The site on the cyprinine fish protein TIFA (TRAF-interacting protein with FHA domain-containing protein A) posed a mixed chemical problem. Its loops and strands placed many acidic side chains beside exposed hydrophobic ones, so a binder had to cover nonpolar surface without leaving polar groups stripped of water and unpaired.

Target sequence: MNDNSKLETEELLACLHIHLFHPNQTICPLFHNLPLNQPYKMHAEDQVRLGRDGQTCVFVLNDTSVSRKQLSIQAYRKAGSPFLSFMIQNMSQKVKLMVGGSELRYLERAELDDKVLCRFGRYELLIWQESGDSENKFEVLFEICNTPPSQELGIDVPCKPAVMDTGVPWRSFENGAPASQEPLESDETVVLI

The starting design was an arginine-rich, 88-residue minibinder that met the site with two helices: SIIREIIRRAARGRYRELREEKRELQEQFIEIAKEYERRIAEIRRRRPGERARREEEKERKVYRRKRRKLRRKMREIRRELRRLLRRL

A model of the two together, with the target as the first chain:
Amino acid sequence: MNDNSKLETEELLACLHIHLFHPNQTICPLFHNLPLNQPYKMHAEDQVRLGRDGQTCVFVLNDTSVSRKQLSIQAYRKAGSPFLSFMIQNMSQKVKLMVGGSELRYLERAELDDKVLCRFGRYELLIWQESGDSENKFEVLFEICNTPPSQELGIDVPCKPAVMDTGVPWRSFENGAPASQEPLESDETVVLI
Amino acid sequence: SIIREIIRRAARGRYRELREEKRELQEQFIEIAKEYERRIAEIRRRRPGERARREEEKERKVYRRKRRKLRRKMREIRRELRRLLRRL
Repeated sequence: MNDNSKLETEELLACLHIHLFHPNQTICPLFHNLPLNQPYKMHAEDQVRLGRDGQTCVFVLNDTSVSRKQLSIQAYRKAGSPFLSFMIQNMSQKVKLMVGGSELRYLERAELDDKVLCRFGRYELLIWQESGDSENKFEVLFEICNTPPSQELGIDVPCKPAVMDTGVPWRSFENGAPASQEPLESDETVVLI
Repeated sequence: SIIREIIRRAARGRYRELREEKRELQEQFIEIAKEYERRIAEIRRRRPGERARREEEKERKVYRRKRRKLRRKMREIRRELRRLLRRL
């Protein structure tokens, strides 16, 4: 019954799990500046910024091939929902960001589904979410994968061909695809394979 | 290995079940929030003043209690999903 402003003991924070992979991760210290294997608390107003530049990004990749600002993730709330949603934005002018089956160019955005494979350069980021009912805080948790997430999930990466024109669909879709085929609404479900 | 593939197929099936349970729980969160808002709006329409504030406080306590129960269930689902993903 007390008016306790410390709701943190009762509220459940959403958690963004980011599983990282790069083929050179064992020979180059690419992830050594990340807070690995421990939850990092964020205010919902703050962006999850990832890139090479430690002054503008809270999460830093030690790799000269990564843009100073590579991508950002912003929490937001949909009307009527008690849950945080997350939107990813490509901040790189030089490197395209694949989010599931979608290609994001500079400043383009995509809503993150519950579980989605993101790629830029030779990096794979498997991002999955745990729901929480806190409106103003969430956590980010970085972990390194020993094998490529795309391979481990048995999913073809639905990536459009890198051509100048309309790409040929990357439909290496397998029957073992993730069960998250959304039967609802007119949205196009992008199958991570 | 064939055995690994069978295990992964079963895990994907369980994963789909848990996602459906999560979706249903999320709908319940939305339902109790909508019912709470409706009841508050009705209280304010019917009765201004101190009696309305007291009734609103009672409704707020009920809402918080229901929300806490749903939060507990969500924690269980998160634990099971984490356990499942480690096996994958």

All structures and outcomes were computed, so experiments might show different effects on binding. Each mutant was compared with the best design up to that point, called the parent sequence, and every swap was in the binder.

## Mutant 1: position 12

Isoleucine was put in place of Arg12, a first-helix residue that grazed target Gly154. Predicted affinity was essentially unchanged, and the parent sequence stayed. Ile12 made no steady contact, suggesting that little had depended on the arginine.

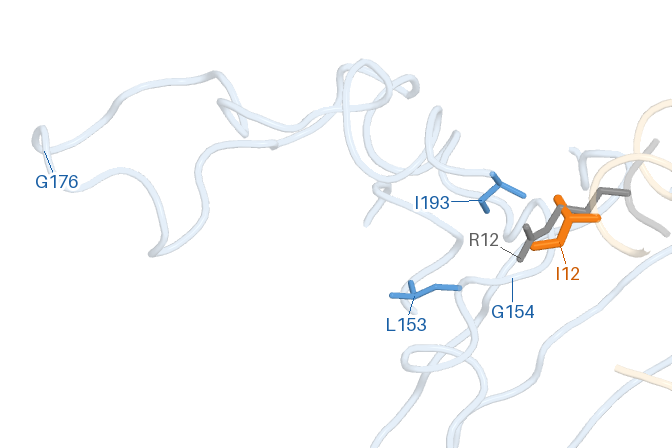
Isoleucine (orange) in place of Arg12 (gray), with target residues including Leu153 and Gly154 in blue. Throughout, dashed lines are the polar contacts of just the one model drawn; the text counts only contacts that most of the models share.

## Mutant 2: position 71

Glutamine went in place of Arg71 in the second helix. The arginine had lain against target Glu10, Glu11 and Leu12, hydrogen bonding to the Glu10 backbone and forming a salt bridge with Asp133. The modelled interaction got stronger, and the swap was carried forward.

Gln71 kept the backbone bond and hydrogen bonded to Asp133. In a shifted pose, binder Tyr15 reached target Lys115 and binder Arg82 reached target His17, while binder Arg75 lost its bond to Glu10. The shorter amide may have let both helices settle more favorably.

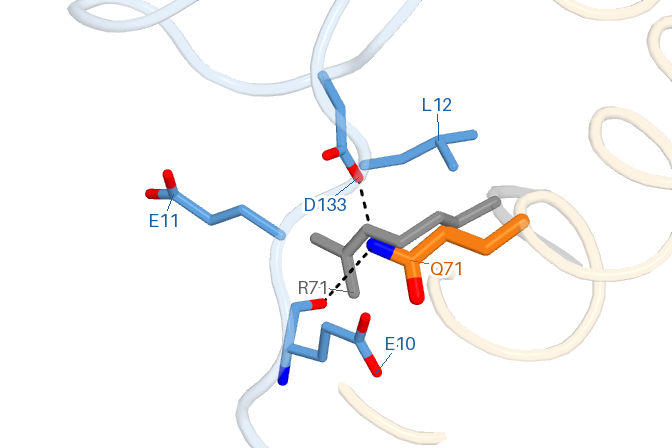
Glutamine in place of Arg71, with target Glu10, Glu11, Leu12 and Asp133.

## Mutant 3: position 29

This mutant carried leucine in place of Phe29, whose ring rested against target Phe83 and Asp133 from the first helix. The predicted loss was large, and the swap was dropped. The binder could no longer be placed reliably, so new contacts were unknown. Leucine probably lacked the broad, flat surface that suited Phe83.

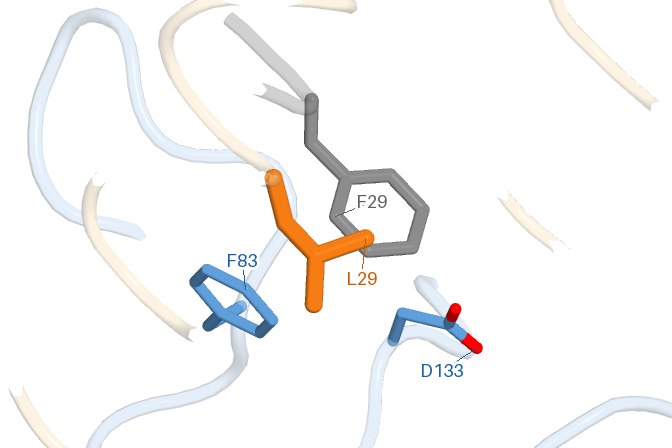
Leucine in place of Phe29, with target Phe83 and Asp133.

## Mutant 4: positions 68 and 87

The second helix received glutamate in place of Arg68, which brushed target Glu8 and Thr9, and methionine in place of Arg87, which had no steady partner. The modelled interface deteriorated, and neither swap was kept. The new residues' contacts were similar, but the pose moved and binder Arg82 left target His17. Repulsion between Glu68 and target Glu8 was a possible cause, though not isolated.

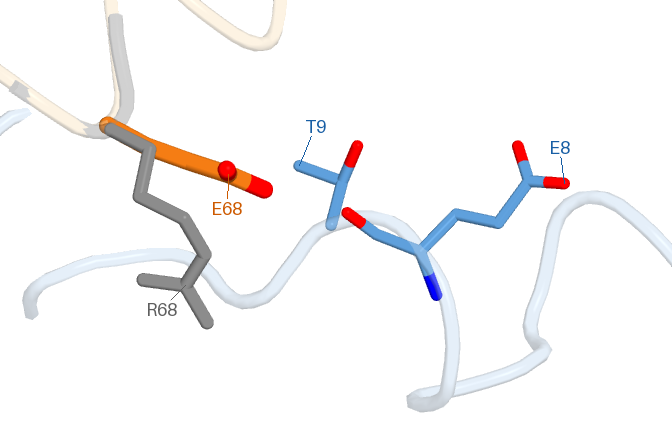
Glutamate in place of Arg68, with target Glu8 and Thr9 and the old binder overlaid on the new pose.

## Mutant 5: positions 8 and 87

Aspartate in place of Arg8, which skimmed target Gln151 from the first helix, was paired with asparagine in place of the unengaged Arg87. The mutant was level by the score and was not adopted. Neither new residue held a contact, suggesting that both positions were peripheral.

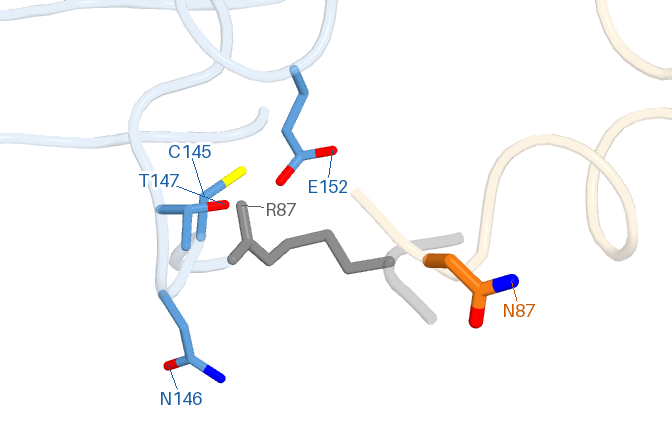
Asparagine in place of Arg87, with target Cys145, Asn146, Thr147 and Glu152.

## Mutant 6: positions 67 and 71

Lysine stood in place of Arg67, a salt-bridge partner of target Asp133, and arginine in place of Gln71, which bonded to Asp133 and the Glu10 backbone. Predicted affinity was lower, so the parent sequence remained.

Lys67 scarcely reached Asp133, while Arg71 formed a salt bridge with it, lay against target Glu11 and Leu12, and bonded to the Thr9 backbone. Binder Arg75 regained its bond to Glu10. The result agreed with the earlier preference for glutamine, although the lost bridge at position 67 may have contributed.

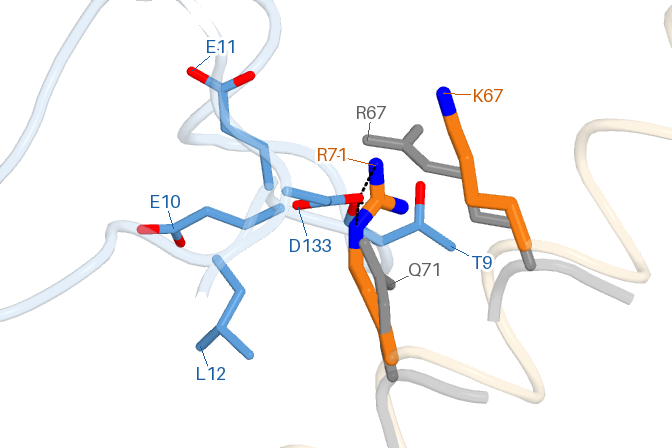
Arginine in place of Gln71 and lysine in place of Arg67, with target Thr9 to Leu12 and Asp133.

## Mutant 7: positions 30 and 87

The swaps were leucine in place of Ile30, which touched target Pro82 from the first helix, and glutamate in place of the unengaged Arg87. The modelled interaction got weaker, and both were discarded. Leu30 still met Pro82, but the binder shifted and its Arg82 lost target His17. Either altered branching or the charge reversal could have been responsible.

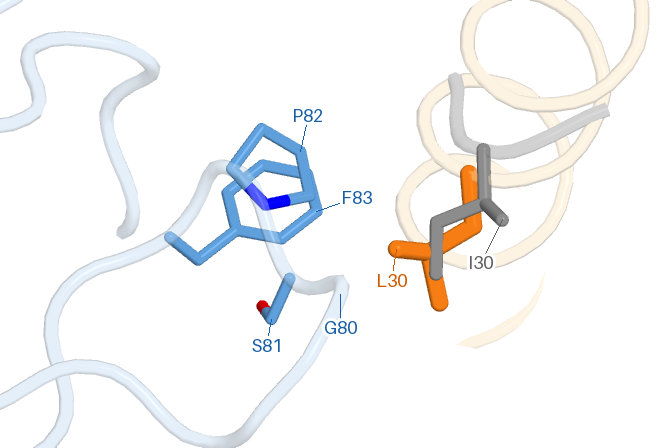
Leucine in place of Ile30, with target Gly80, Ser81, Pro82 and Phe83.

## Mutant 8: positions 15 and 85

The first helix took tryptophan in place of Tyr15, which contacted target Lys115, and the second took methionine in place of Leu85, which contacted target Lys115 and Trp128. The modelled interface improved, and both swaps entered the parent sequence.

Trp15 covered target Asp114 as well as Lys115, and Met85 kept leucine's partners. The larger ring offered a plausible explanation, but flexible methionine may also have fitted better.

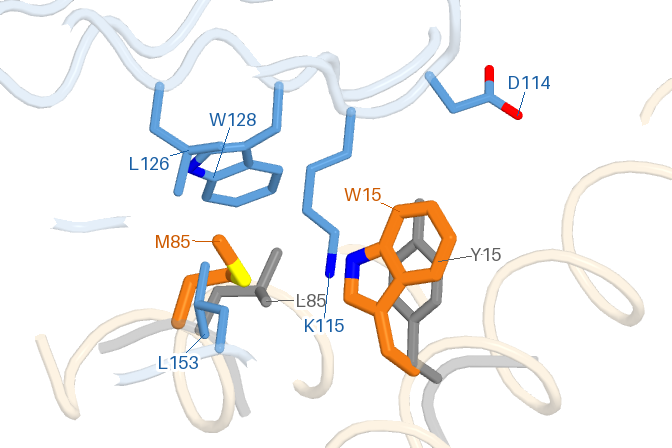
Methionine in place of Leu85 and tryptophan in place of Tyr15, with target residues including Asp114, Lys115 and Trp128.

## Mutant 9: positions 22 and 68

Arginine was put in place of first-helix Lys22, which formed a salt bridge with target Asp114 and touched Ser131, and lysine in place of Arg68, which grazed target Asn4. Predicted affinity held steady, and neither swap was retained. Arg22 kept both partners and added a bond to the target Gln129 backbone, while Lys68 had no lasting contact. Conserved charge may explain the indifference.

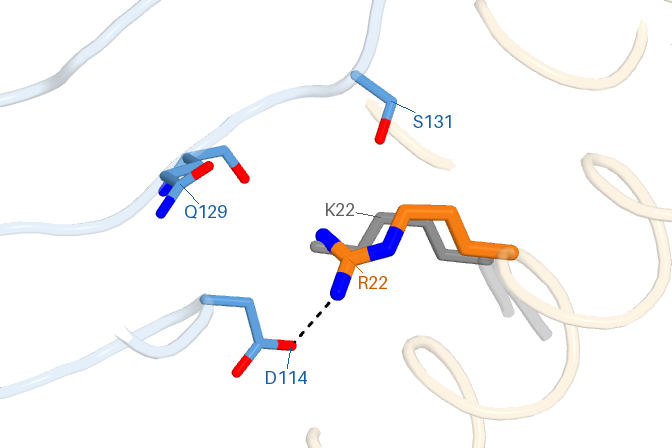
Arginine in place of Lys22, with target Asp114, Gln129 and Ser131.

## Mutant 10: positions 60 and 64

Lysine in place of Arg60 and methionine in place of Arg64 altered two second-helix residues without steady contacts. There was no clear predicted gain or loss, and the parent sequence stood. Lys60 brushed target Asn4 and Met64 met target Leu7, but binder Arg67 lost packing and a backbone bond with target Asp133, perhaps offsetting any benefit.

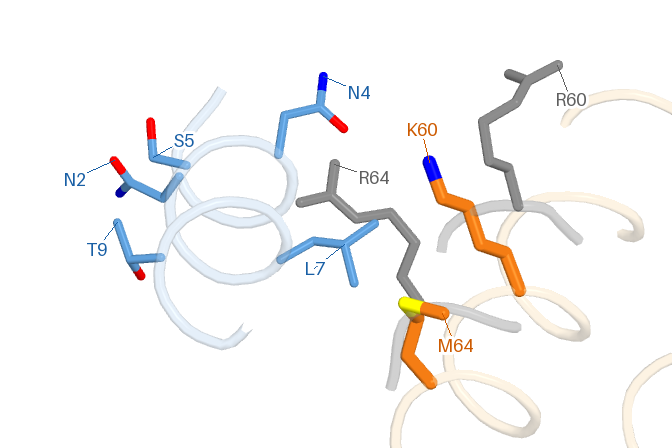
Methionine in place of Arg64 and lysine in place of Arg60, with target residues including Asn4 and Leu7.

## Mutant 11: positions 22 and 81

Glutamate went in place of Lys22, the partner of target Asp114 and Ser131, and methionine in place of second-helix Leu81, which lay on target Trp128. The mutant was superior by the score and became the parent sequence.

Glu22 gave up the salt bridge but hydrogen bonded to both the backbone and side chain of Ser131, while Met81 stayed on Trp128. Binder Trp15 and Arg19 gained hydrogen bonds to target Asp114 and the Gln129 backbone, respectively, and binder Ile30 reached target Phe83. This network may have outweighed the lost bridge, although the two swaps were not separated.

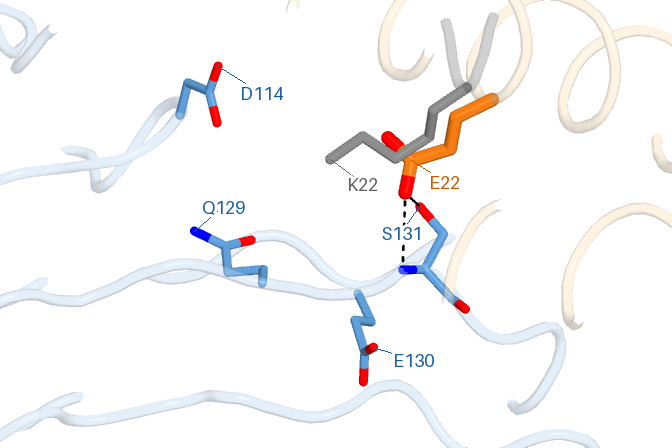
Glutamate in place of Lys22, with target Asp114, Gln129, Glu130 and Ser131.

## Mutant 12: position 64

Methionine in place of Arg64, now lightly touching target Leu7, was tested alone. The modelled interaction was about as strong as before, and arginine stayed. Met64 lay against target Lys6 and Leu7, and binder Arg8 bonded to the backbones of target Gln151 and Glu152, but these outlying contacts apparently added little.

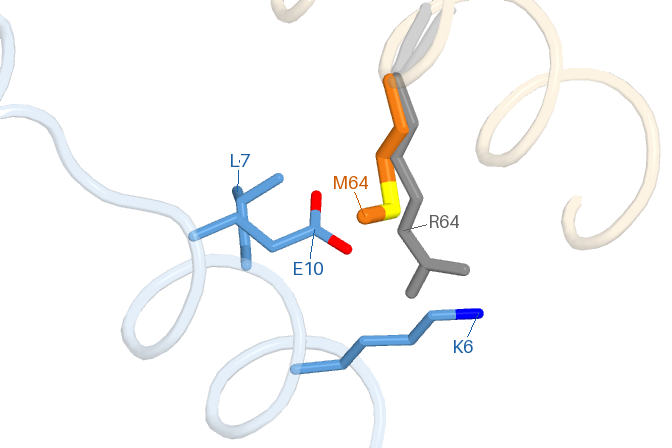
Methionine in place of Arg64, with target Lys6, Leu7 and Glu10 and the old binder overlaid on the new pose.

## Mutant 13: positions 19 and 75

Tyrosine stood in place of Arg19, which formed a salt bridge with target Asp114 and bonded to the Gln129 backbone, and methionine in place of Arg75, which rested on target Leu12. Predicted affinity was far lower, and the mutant was rejected.

Tyr19 touched Asp114 without either polar interaction, while Met75 kept Leu12. The pose shifted and binder Trp15 lost its bond to Asp114, although binder Arg8 paired with target Glu152. Removing the cation beside Asp114 seemed the likelier cause, but neither swap was tested alone.

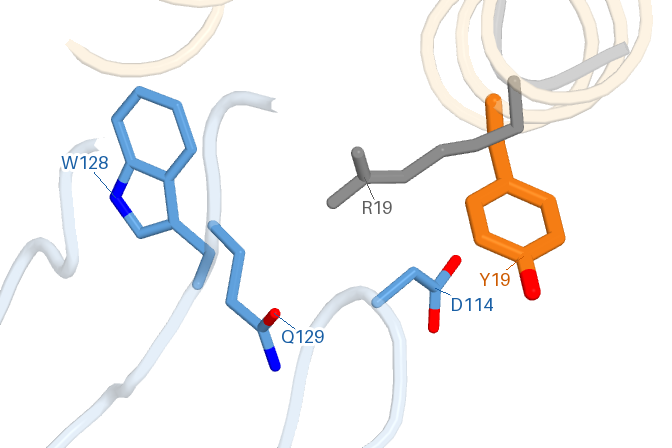
Tyrosine in place of Arg19, with target Asp114, Trp128 and Gln129.

## Mutant 14: positions 22 and 29

Aspartate in place of Glu22, which bonded to target Ser131, accompanied leucine in place of Phe29, which contacted target Phe83 and Asp133. The pair was inferior by the score and was dropped. The shorter Asp22 held the Ser131 side chain but not its backbone, and Leu29 reached only Phe83. Binder Trp15 lost packing with target Asp114, and binder Arg19 its Gln129 bond. Since Leu29 alone had caused a predicted loss, aspartate's effect remained uncertain.

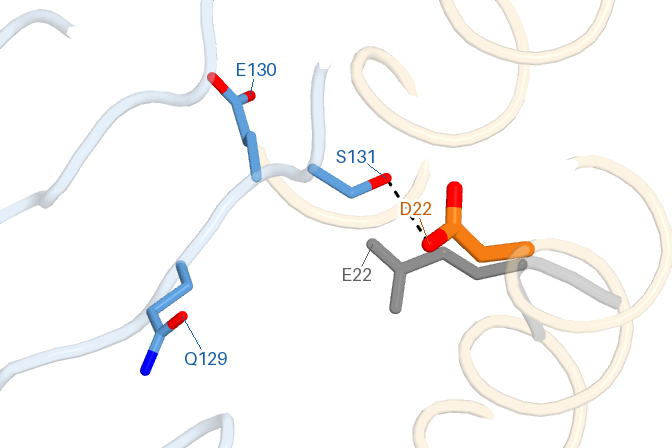
Aspartate in place of Glu22, with target Gln129, Glu130 and Ser131.

## Mutant 15: positions 26 and 74

Leucine went in place of first-helix Gln26, which touched target Phe83 and hydrogen bonded to Ser131, and phenylalanine in place of second-helix Met74, which touched target Leu12 and Ser131. The modelled interface deteriorated, leaving the parent sequence unchanged. Leu26 kept its neighbors but could not hydrogen bond, and Phe74 met only Leu12. Both swaps plausibly served Ser131 less well.

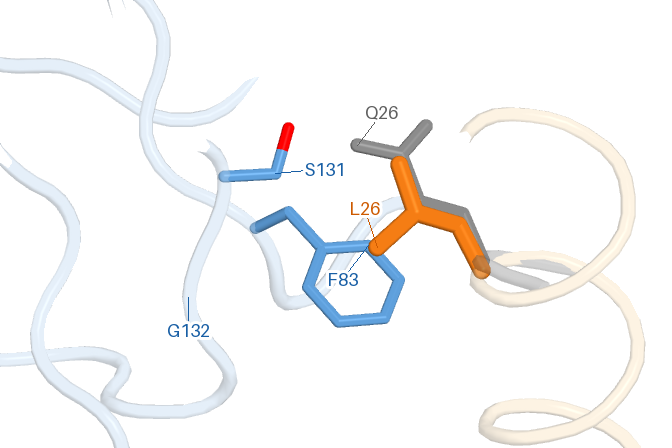
Leucine in place of Gln26, with target Phe83, Ser131 and Gly132.

## Mutant 16: positions 64 and 88

This mutant had glutamine in place of Arg64 and phenylalanine in place of terminal Leu88, residues that grazed target Leu7 and Glu152, respectively. Predicted affinity was similar, and neither swap was kept. Gln64 and binder Arg68 hydrogen bonded to target Thr9, binder Arg60 paired with target Glu8, and Phe88 lay on target Glu152 and Leu153. The contacts did not explain the lack of gain.

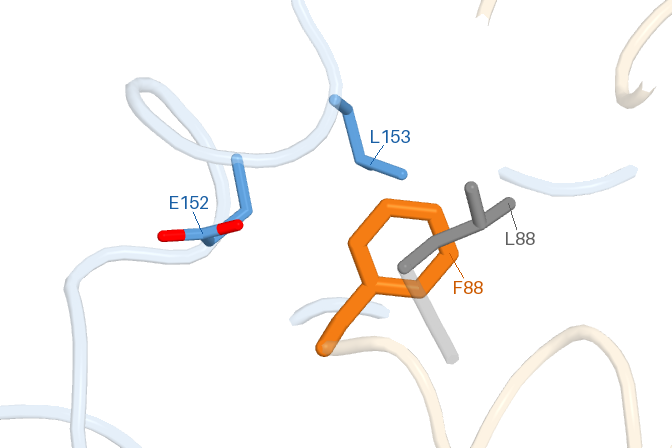
Phenylalanine in place of Leu88, with target Glu152 and Leu153 and the old binder overlaid on the new pose.

## Mutant 17: position 12

Isoleucine was again put in place of Arg12, which now rested against target Asp156. The modelled interaction was about the same, and arginine remained. Ile12 only skimmed target Gly154 and Asp156, again suggesting a tolerant position.

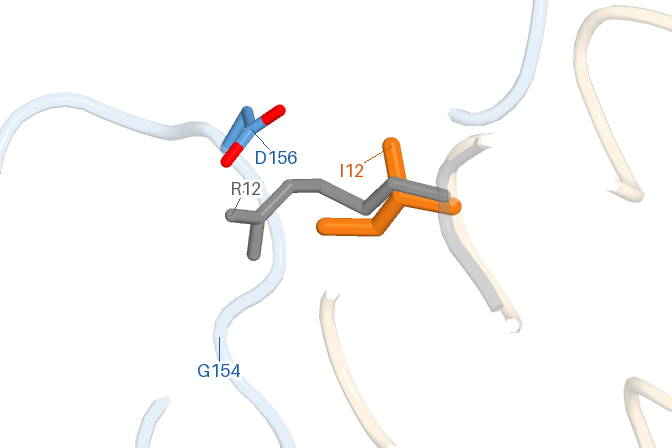
Isoleucine in place of Arg12, with target Gly154 and Asp156.

## The resulting design

The best design, mutant 11, had this sequence: SIIREIIRRAARGRWRELREEERELQEQFIEIAKEYERRIAEIRRRRPGERARREEEKERKVYRRKRRKLQRKMREIRREMRRLMRRL

It differed from the start by Trp15, Glu22, Gln71, Met81 and Met85. It was far superior to the start by the score, with a confidently predicted interface.

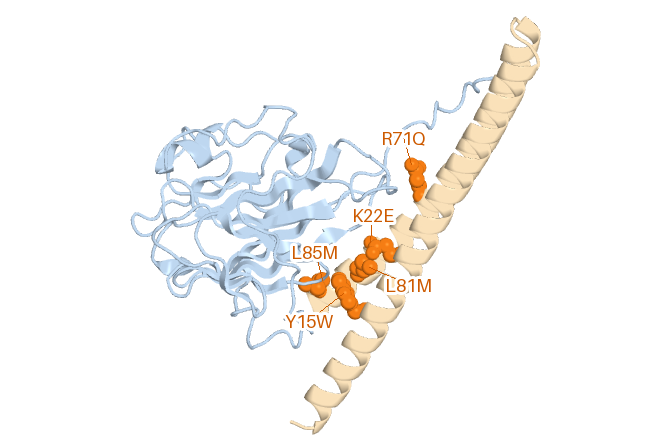
The final complex, with the target pale blue, the binder pale orange and side chains that differ from the start as orange spheres.

## What the target favored

On the binder's first helix, the predictions favored aromatic Phe29 against target Phe83, cationic Arg19 and a broad Trp15 ring at target Asp114, and hydrogen-bonding Glu22 and Gln26 at target Ser131. On the second, they favored neutral Gln71 with Arg67 at target Asp133, and flexible methionines at position 74 against target Leu12 and at 81 and 85 against target Trp128. Of these preferences, only Phe29 and Gln71 were isolated by single swaps. Binder Arg78 and Arg82 formed salt bridges with target Glu130 but were never varied.

The predictions disfavored leucine at 29, arginine at 71, and paired swaps that removed hydrogen bonds to Ser131 or Arg19's bridge to Asp114. Pairs containing Glu68, or Leu30 with Glu87, also fared worse. Extra contacts at binder positions 12, 64 and 88 brought no clear predicted gain. Despite the site's acidity, the predictions favored well-placed hydrogen bonds and packing over positive charge at every position.